# Nanobody substitutions at an acidic and aromatic site on a DUF596 protein

A surface that mixes carboxylates with exposed aromatic rings poses a chemical problem: a binder must cover the rings without stripping water from acidic groups that it cannot pair. The target here, a DUF596 domain-containing protein from Enterobacterales, presented such a surface across its helices and loops. The binder was a 113-residue nanobody.

Target sequence: MNIEHEFHELCDALKGRNLQVVWWATESFYHTFSERKECFFLILSRLLNEKKIYLAKHGILLNGTVDEQIARFRQVFPKSEDEMEDGFWFFDEGCPGGAVWLLEDGSLEWT

Starting nanobody: DVQLVESGGGLVQPGGSLRLSCAASESIVSKYPMAWYRQGPGEQRELVAVITKKDSLLYADSVKGRFTISRDNAKNMVYLLMSNLRPEDTAVYYCNRGERTPWGQGTQVTVSS

Computed backbone of the complex, before any changes:
Amino acid sequence: MNIEHEFHELCDALKGRNLQVVWWATESFYHTFSERKECFFLILSRLLNEKKIYLAKHGILLNGTVDEQIARFRQVFPKSEDEMEDGFWFFDEGCPGGAVWLLEDGSLEWT
Amino acid sequence: DVQLVESGGGLVQPGGSLRLSCAASESIVSKYPMAWYRQGPGEQRELVAVITKKDSLLYADSVKGRFTISRDNAKNMVYLLMSNLRPEDTAVYYCNRGERTPWGQGTQVTVSS
Repeated sequence: MNIEHEFHELCDALKGRNLQVVWWATESFYHTFSERKECFFLILSRLLNEKKIYLAKHGILLNGTVDEQIARFRQVFPKSEDEMEDGFWFFDEGCPGGAVWLLEDGSLEWT
Repeated sequence: DVQLVESGGGLVQPGGSLRLSCAASESIVSKYPMAWYRQGPGEQRELVAVITKKDSLLYADSVKGRFTISRDNAKNMVYLLMSNLRPEDTAVYYCNRGERTPWGQGTQVTVSS
């Protein structure tokens, strides 16, 4: 697996998409839940650090640094594919936030 | 290839009820979360309701208390019982396995006074 060479293409394919789609994209790289979880956080961290997205809940951007926001996700992240419900967990009230894309014109695209 | 066929839509007055059905061509309803979506005129398709593999239910805020998703695993069917319908519920309704199967034709629900 060579996610570093593919990240720019991956980012283009994910633009404007919600976190459920980001979760599905990990299937291209890994098969086990544990590996996909780490892949998901690699992608999420890169998107946040490169300022491609923000995270928000109920229309309000999440507080804290990228690392703090990632830690909140890790603390409550499902422990198995059954609990993940094919990514529908990202719409559950227990999920800390969803993706908001920062577009090149400076506007936000809410997912 | 899994095919999903939606039915049960129609024209109904505000406050009325409809029951939508979704028939799957393969035995997938018991194996995956299933969901209903809708697309109103000029709008993007939006998630309406989810039934998980363990029968936990998730609803869009706009339909909570009015819509009920259910399934019959033996018949490979998913249902959406819609009550107290409003004009803003007017849309084509689709079922899917989290957008992972080809979209069917959908079933039109029109709520008009």

All structures and effects on binding came from computation, and none was measured. Each mutant was compared with its parent, the best design up to that point. Numbering is sequential along each chain and follows no antibody scheme.

In the starting model, the binder's Pro33, Ala35, Leu47, Val50 and Leu58 covered a patch formed by target Phe88 and Phe91. CDR3 lay against target Trp24, while the binder's Lys53 and Arg100 paired with acidic side chains.

## 1. Arginine 100 to alanine

Changing arginine 100 to alanine in CDR3 was predicted to be harmful. The arginine had rested against target Trp24 and formed salt bridges with Glu27 and Asp86. The mutant could not be placed reliably on the target, plausibly because a methyl group offered neither the reach nor the charge for those contacts.

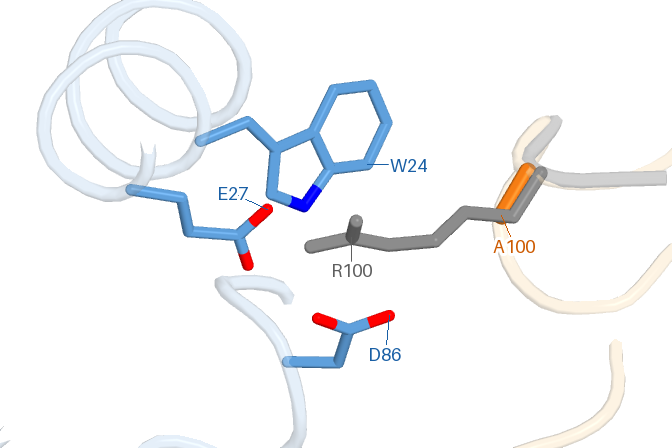
Arginine 100 (gray) to alanine (orange), overlaid on the parent's pose, with target Trp24, Glu27 and Asp86 in blue. Dashes in these pictures mark polar contacts in a single prediction; a bond that most other predictions lack is treated as absent in the text.

## 2. Lysine 53 to arginine

The CDR2 substitution of lysine 53 to arginine was predicted to be harmless but brought no gain, so lysine stayed. Lysine had made a salt bridge with target Asp82 and a backbone hydrogen bond to Glu85, whereas arginine formed salt bridges with both. The exchange of one polar interaction for another apparently balanced out.

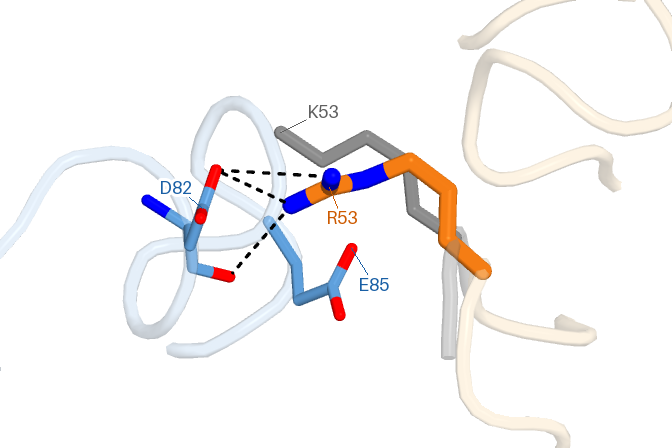
Lysine 53 to arginine, with target Asp82 and Glu85.

## 3. Arginine 100 to histidine

Arginine 100 to histidine was predicted to be harmful, and no dependable binding arrangement emerged. Histidine is shorter than arginine and mostly uncharged at neutral pH. Although its ring might suit target Trp24, it probably could not replace the salt bridges to Glu27 and Asp86.

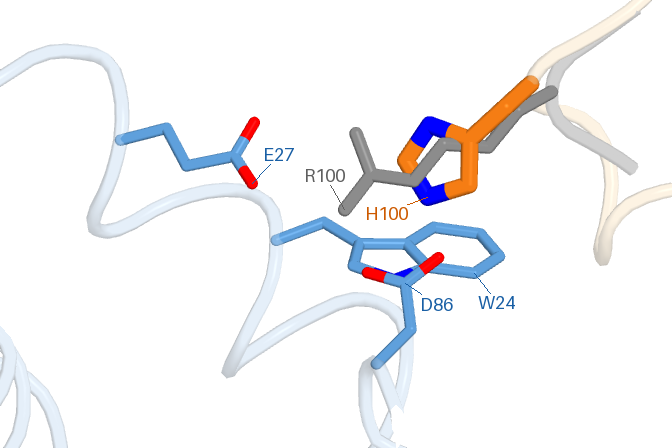
Arginine 100 to histidine on the parent's pose, with target Trp24, Glu27 and Asp86.

## 4. Threonine 52 to isoleucine and glycine 98 to glutamine

Together, threonine 52 to isoleucine in CDR2 and glycine 98 to glutamine in CDR3 were predicted to be harmful. Thr52 had lain against target Glu85, and Gly98 had only grazed target Trp24 and Phe88. The mutant's placement was uncertain. A lost hydroxyl or added bulk could have been responsible, but the effects could not be separated.

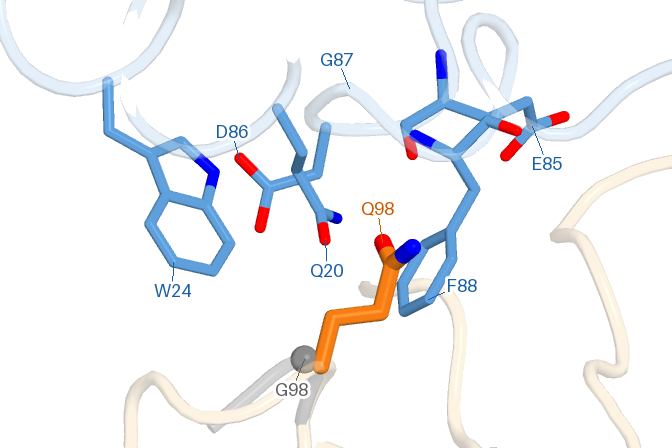
Glycine 98 to glutamine on the parent's pose, with target residues including Trp24, Asp86 and Phe88.

## 5. Proline 33 to serine and glutamate 99 to glutamine

The mutant combining proline 33 to serine in CDR1 with glutamate 99 to glutamine in CDR3 was predicted to be very helpful to binding and became the parent. Pro33 had simply rested on target Glu85, Asp86 and Phe88. Serine kept the Phe88 contact and added backbone and side-chain hydrogen bonds to Glu85. Gln99 stayed against target Trp24 and gained hydrogen bonds to Asp86.

The binder also shifted. Its Val50 and Thr52 reached target Phe91, and Thr52 moved from target Glu85 to Asp92. Meanwhile, its Leu47 left target Phe88, and its Lys53 lost the salt bridge to Asp82. Adding hydrogen-bond donors and removing a negative charge probably suited the acidic loop, although neither substitution could be credited alone.

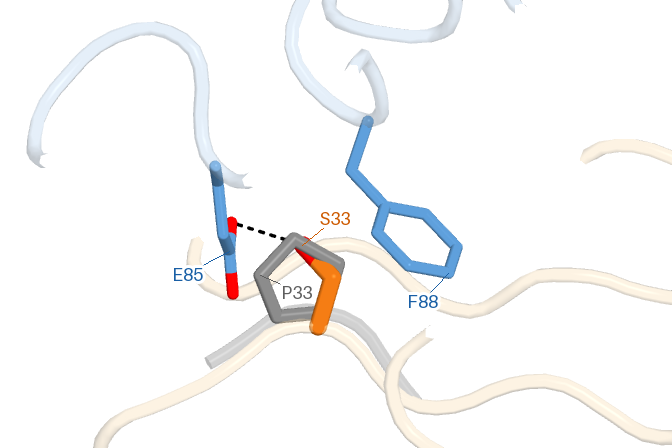
Proline 33 to serine, with the earlier binder overlaid on the new pose beside target Glu85 and Phe88.

## 6. Serine 33 to alanine

Serine 33 to alanine was predicted to be very harmful, leaving the binder without a well-defined position. The substitution removed only a hydroxyl, which suggested that the serine's side-chain hydrogen bond to target Glu85 was important in this parent.

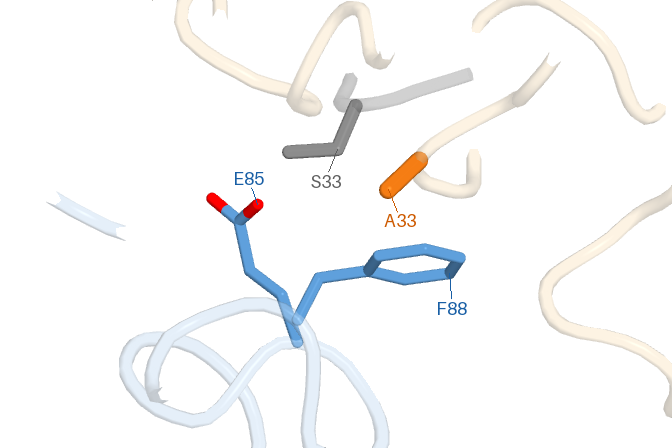
Serine 33 to alanine, with target Glu85 and Phe88.

## 7. Serine 56 to aspartate

In CDR2, serine 56 to aspartate was predicted to be harmful and was not kept. Serine had hydrogen-bonded to target Asp92. Aspartate brought a like charge close to that residue, while touching target Glu93 and hydrogen-bonding to its backbone. The binder's Gln99 also lost a hydrogen bond to target Asp86. In this parent, the new contacts apparently did not cover the costs.

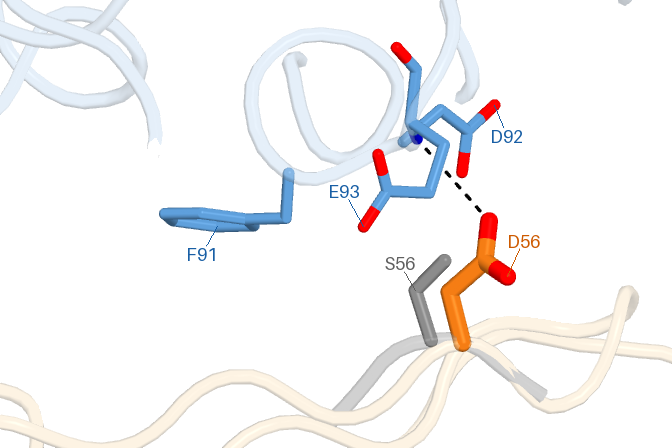
Serine 56 to aspartate, with target Phe91, Asp92 and Glu93.

## 8. Glycine 98 to valine

A strongly harmful effect was predicted for glycine 98 to valine. This CDR3 glycine had made only glancing contact with target Asp86 and Phe88, yet the mutant gave no reliable complex. A branched side chain may have crowded the interface or disfavored a loop shape available to glycine.

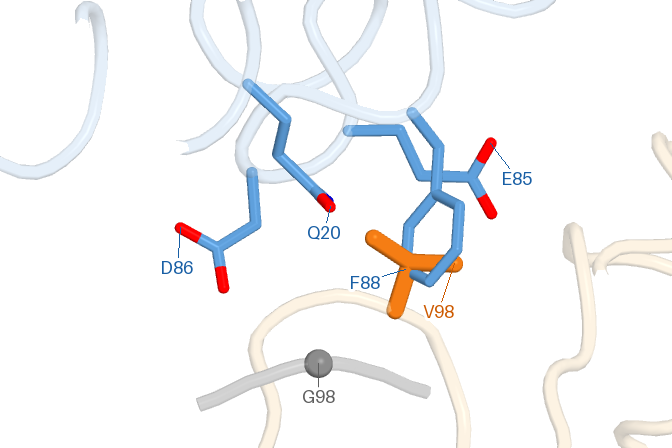
Glycine 98 to valine on the parent's pose, with target Gln20, Glu85, Asp86 and Phe88.

## 9. Arginine 100 to asparagine

Arginine 100 to asparagine was predicted to be very harmful, and the binder's position was left unresolved. Despite lying near the target's positive Arg36, the arginine had maintained salt bridges with Glu27 and Asp86. Like alanine and histidine before it, asparagine probably lacked the length and charge to replace them.

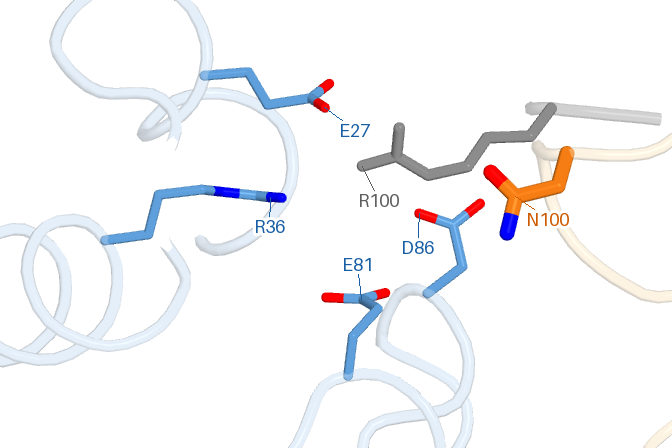
Arginine 100 to asparagine on the parent's pose, with target Glu27, Arg36, Glu81 and Asp86.

## 10. Alanine 35 to phenylalanine

Enlarging alanine 35 to phenylalanine in CDR1 was predicted to be severely harmful. The alanine's methyl group had already met target Phe88, and the mutant could not be positioned with confidence. Aromatic rings can pack well together, but there was probably no room for another here.

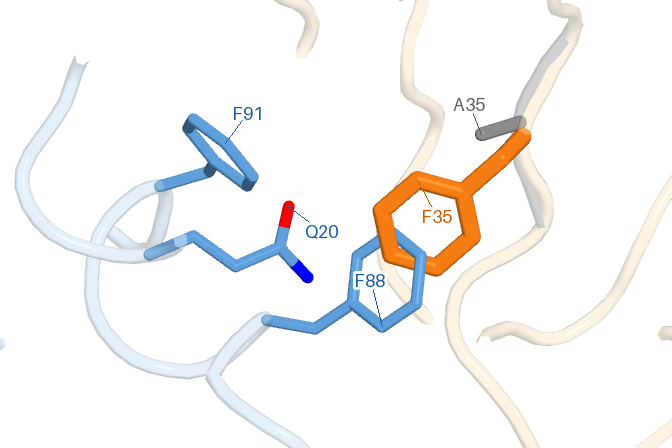
Alanine 35 to phenylalanine on the parent's pose, with target Gln20, Phe88 and Phe91.

## 11. Serine 33 to aspartate and leucine 58 to phenylalanine

Serine 33 to aspartate, paired with leucine 58 to phenylalanine in CDR2, was predicted to be very harmful. No trustworthy arrangement resulted. Aspartate would have faced target Glu85 with a negative charge in place of a donor, while phenylalanine added bulk where leucine had touched target Phe91. The earlier alanine result made position 33 a plausible cause without clearing position 58.

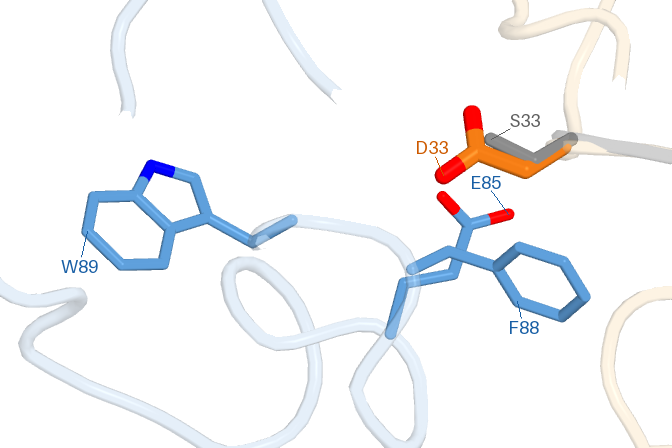
Serine 33 to aspartate on the parent's pose, with target Glu85, Phe88 and Trp89.

## 12. Leucine 58 to histidine

Leucine 58 to histidine was predicted to be helpful and was carried forward. Both side chains lay against target Phe91, and the binder's Gln99 lost a hydrogen bond to target Asp86, so the contacts did not explain the gain. A flat, polar ring may have been a better match for an aromatic residue with acidic neighbors.

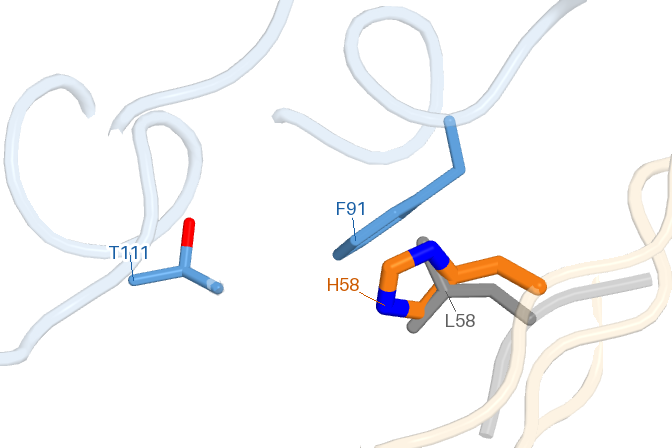
Leucine 58 to histidine, with target Phe91 and Thr111.

## 13. Threonine 52 to alanine

Shortening threonine 52 to alanine was predicted to be highly harmful. Threonine had fitted against target Phe91 and Asp92 and hydrogen-bonded to the latter, whereas alanine scarcely reached either. The binder's Lys53 also lost its hydrogen bond to the backbone of target Asp82, and its Arg100 replaced Gln99 against target Trp24. Threonine's methyl and hydroxyl groups appeared to suit this boundary between a ring and a carboxylate.

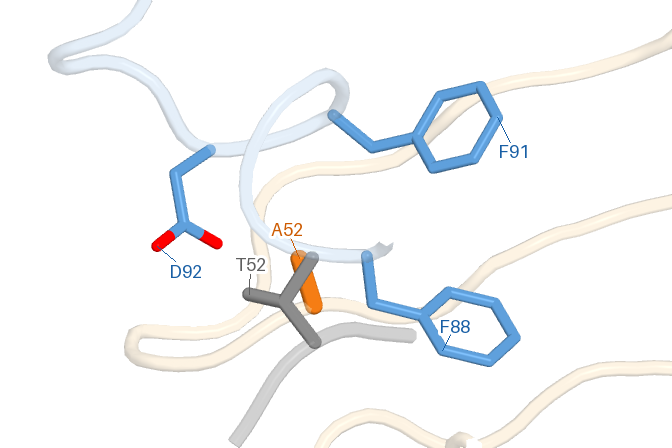
Threonine 52 to alanine, with target Phe88, Phe91 and Asp92.

## 14. Glutamine 99 to leucine

For glutamine 99 to leucine, the predicted effect was harmful. Leucine preserved the contact with target Trp24 and made a backbone hydrogen bond to Asp86, so no lost contact accounted for the result. A polar amide may have been better accommodated beside the target's acidic loop.

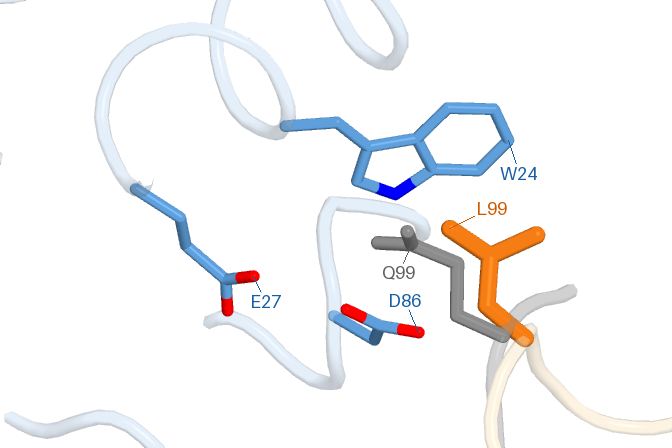
Glutamine 99 to leucine, with target Trp24, Glu27 and Asp86.

## 15. Serine 56 to aspartate

Made in the parent carrying His58, serine 56 to aspartate was predicted to be helpful, and the mutant became the new parent. Here serine had touched target Asp92 and hydrogen-bonded both to it and to the backbone of Glu93. Aspartate lost the bond to Asp92, kept the backbone bond and lay against both residues, close to their negative charges.

These contacts did not readily explain the gain. The same substitution had been harmful in mutant 7, whose parent differed only at position 58, so its effect appeared to depend on that nearby residue.

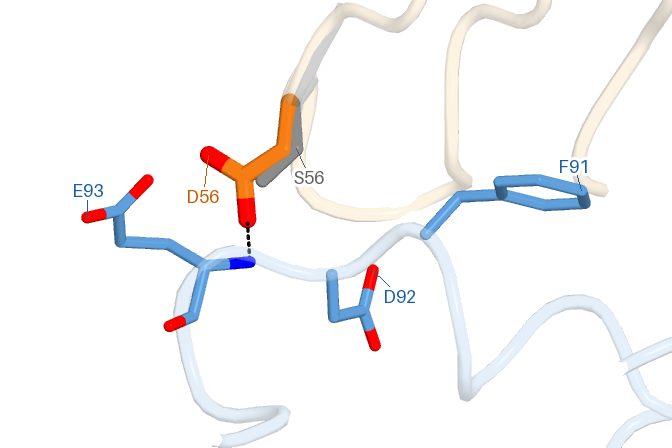
Serine 56 to aspartate, with target Phe91, Asp92 and Glu93.

## 16. Glutamine 99 to tryptophan

Glutamine 99 to tryptophan was predicted to be very harmful. In this parent, glutamine had rested on target Trp24 and again hydrogen-bonded to Asp86. Tryptophan kept neither interaction and only brushed Asp86, suggesting that the indole was too large for the space.

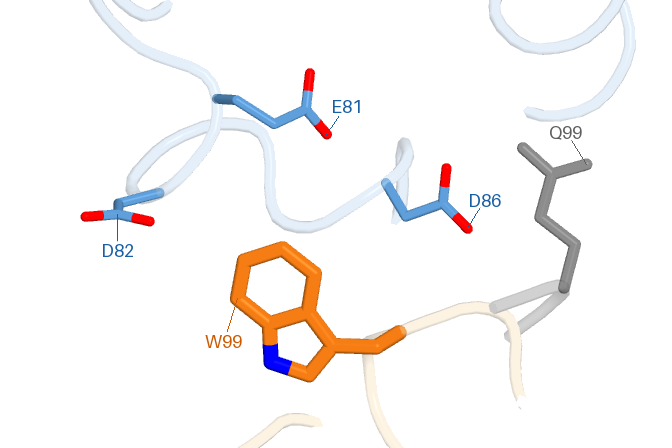
Glutamine 99 to tryptophan, with the parent overlaid on the new pose beside target Glu81, Asp82 and Asp86.

## 17. Aspartate 56 to arginine

The charge reversal of aspartate 56 to arginine was predicted to be strongly harmful, and aspartate was retained. Arginine formed salt bridges with target Glu85 and Asp92 but gave up the Glu93 contacts, and the binder shifted. Its Lys53 regained the salt bridge to target Asp82, while its Thr52 and His58 met target Glu85 and Asp92, respectively.

However, the binder's Ser33 lost its hydrogen bonds to target Glu85, and its Val50 left target Phe91. Those losses apparently outweighed the new charge pairs.

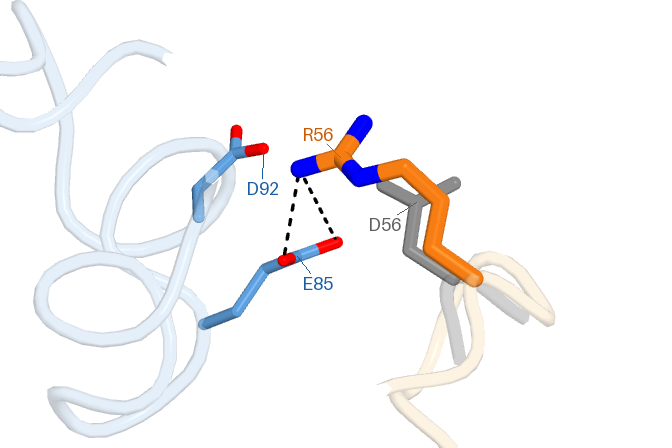
Aspartate 56 to arginine, with the parent overlaid on the new pose beside target Glu85 and Asp92.

## The final design

Mutant 15 was the best design overall. It carried proline 33 to serine, serine 56 to aspartate, leucine 58 to histidine and glutamate 99 to glutamine. It was predicted to bind far better than the starting nanobody, and its interface was modelled with confidence.

Final nanobody: DVQLVESGGGLVQPGGSLRLSCAASESIVSKYSMAWYRQGPGEQRELVAVITKKDDLHYADSVKGRFTISRDNAKNMVYLLMSNLRPEDTAVYYCNRGQRTPWGQGTQVTVSS

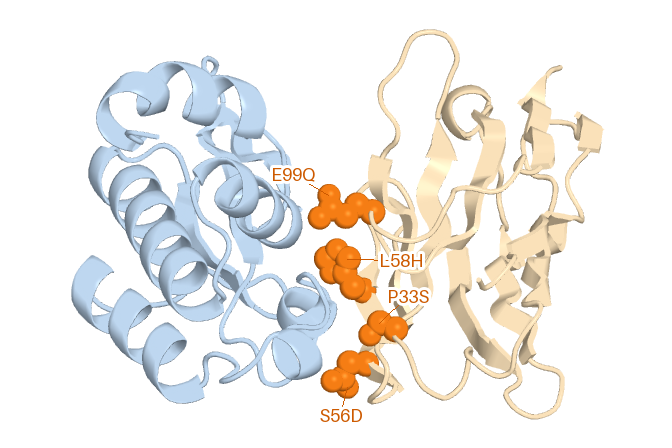
The final complex, with the target in pale blue, the binder in pale orange and side chains that differ from the start as orange spheres.

## What the predictions favored

The predictions favored well-placed hydrogen-bond donors against the target's acidic loop. The binder's Ser33 met target Glu85, its Thr52 met Asp92, and its Gln99 lay between Trp24 and Asp86. Position 100 called for a long, positive side chain reaching target Glu27 and Asp86. The target's Phe88 and Phe91 were covered by binder residues including Ala35, Leu47, Val50 and His58, although positions 47 and 50 were never varied. Histidine was preferred to leucine at 58, and aspartate was preferred to serine at 56 only with that histidine present.

The predictions disfavored removing the hydroxyl at binder position 33 or 52, shortening Arg100, adding bulk at 35 or 98, and placing leucine or tryptophan at 99. Although the site was acidic, extra salt bridges were no sure route to better predicted binding: arginine made little difference at 53 and was strongly harmful at 56.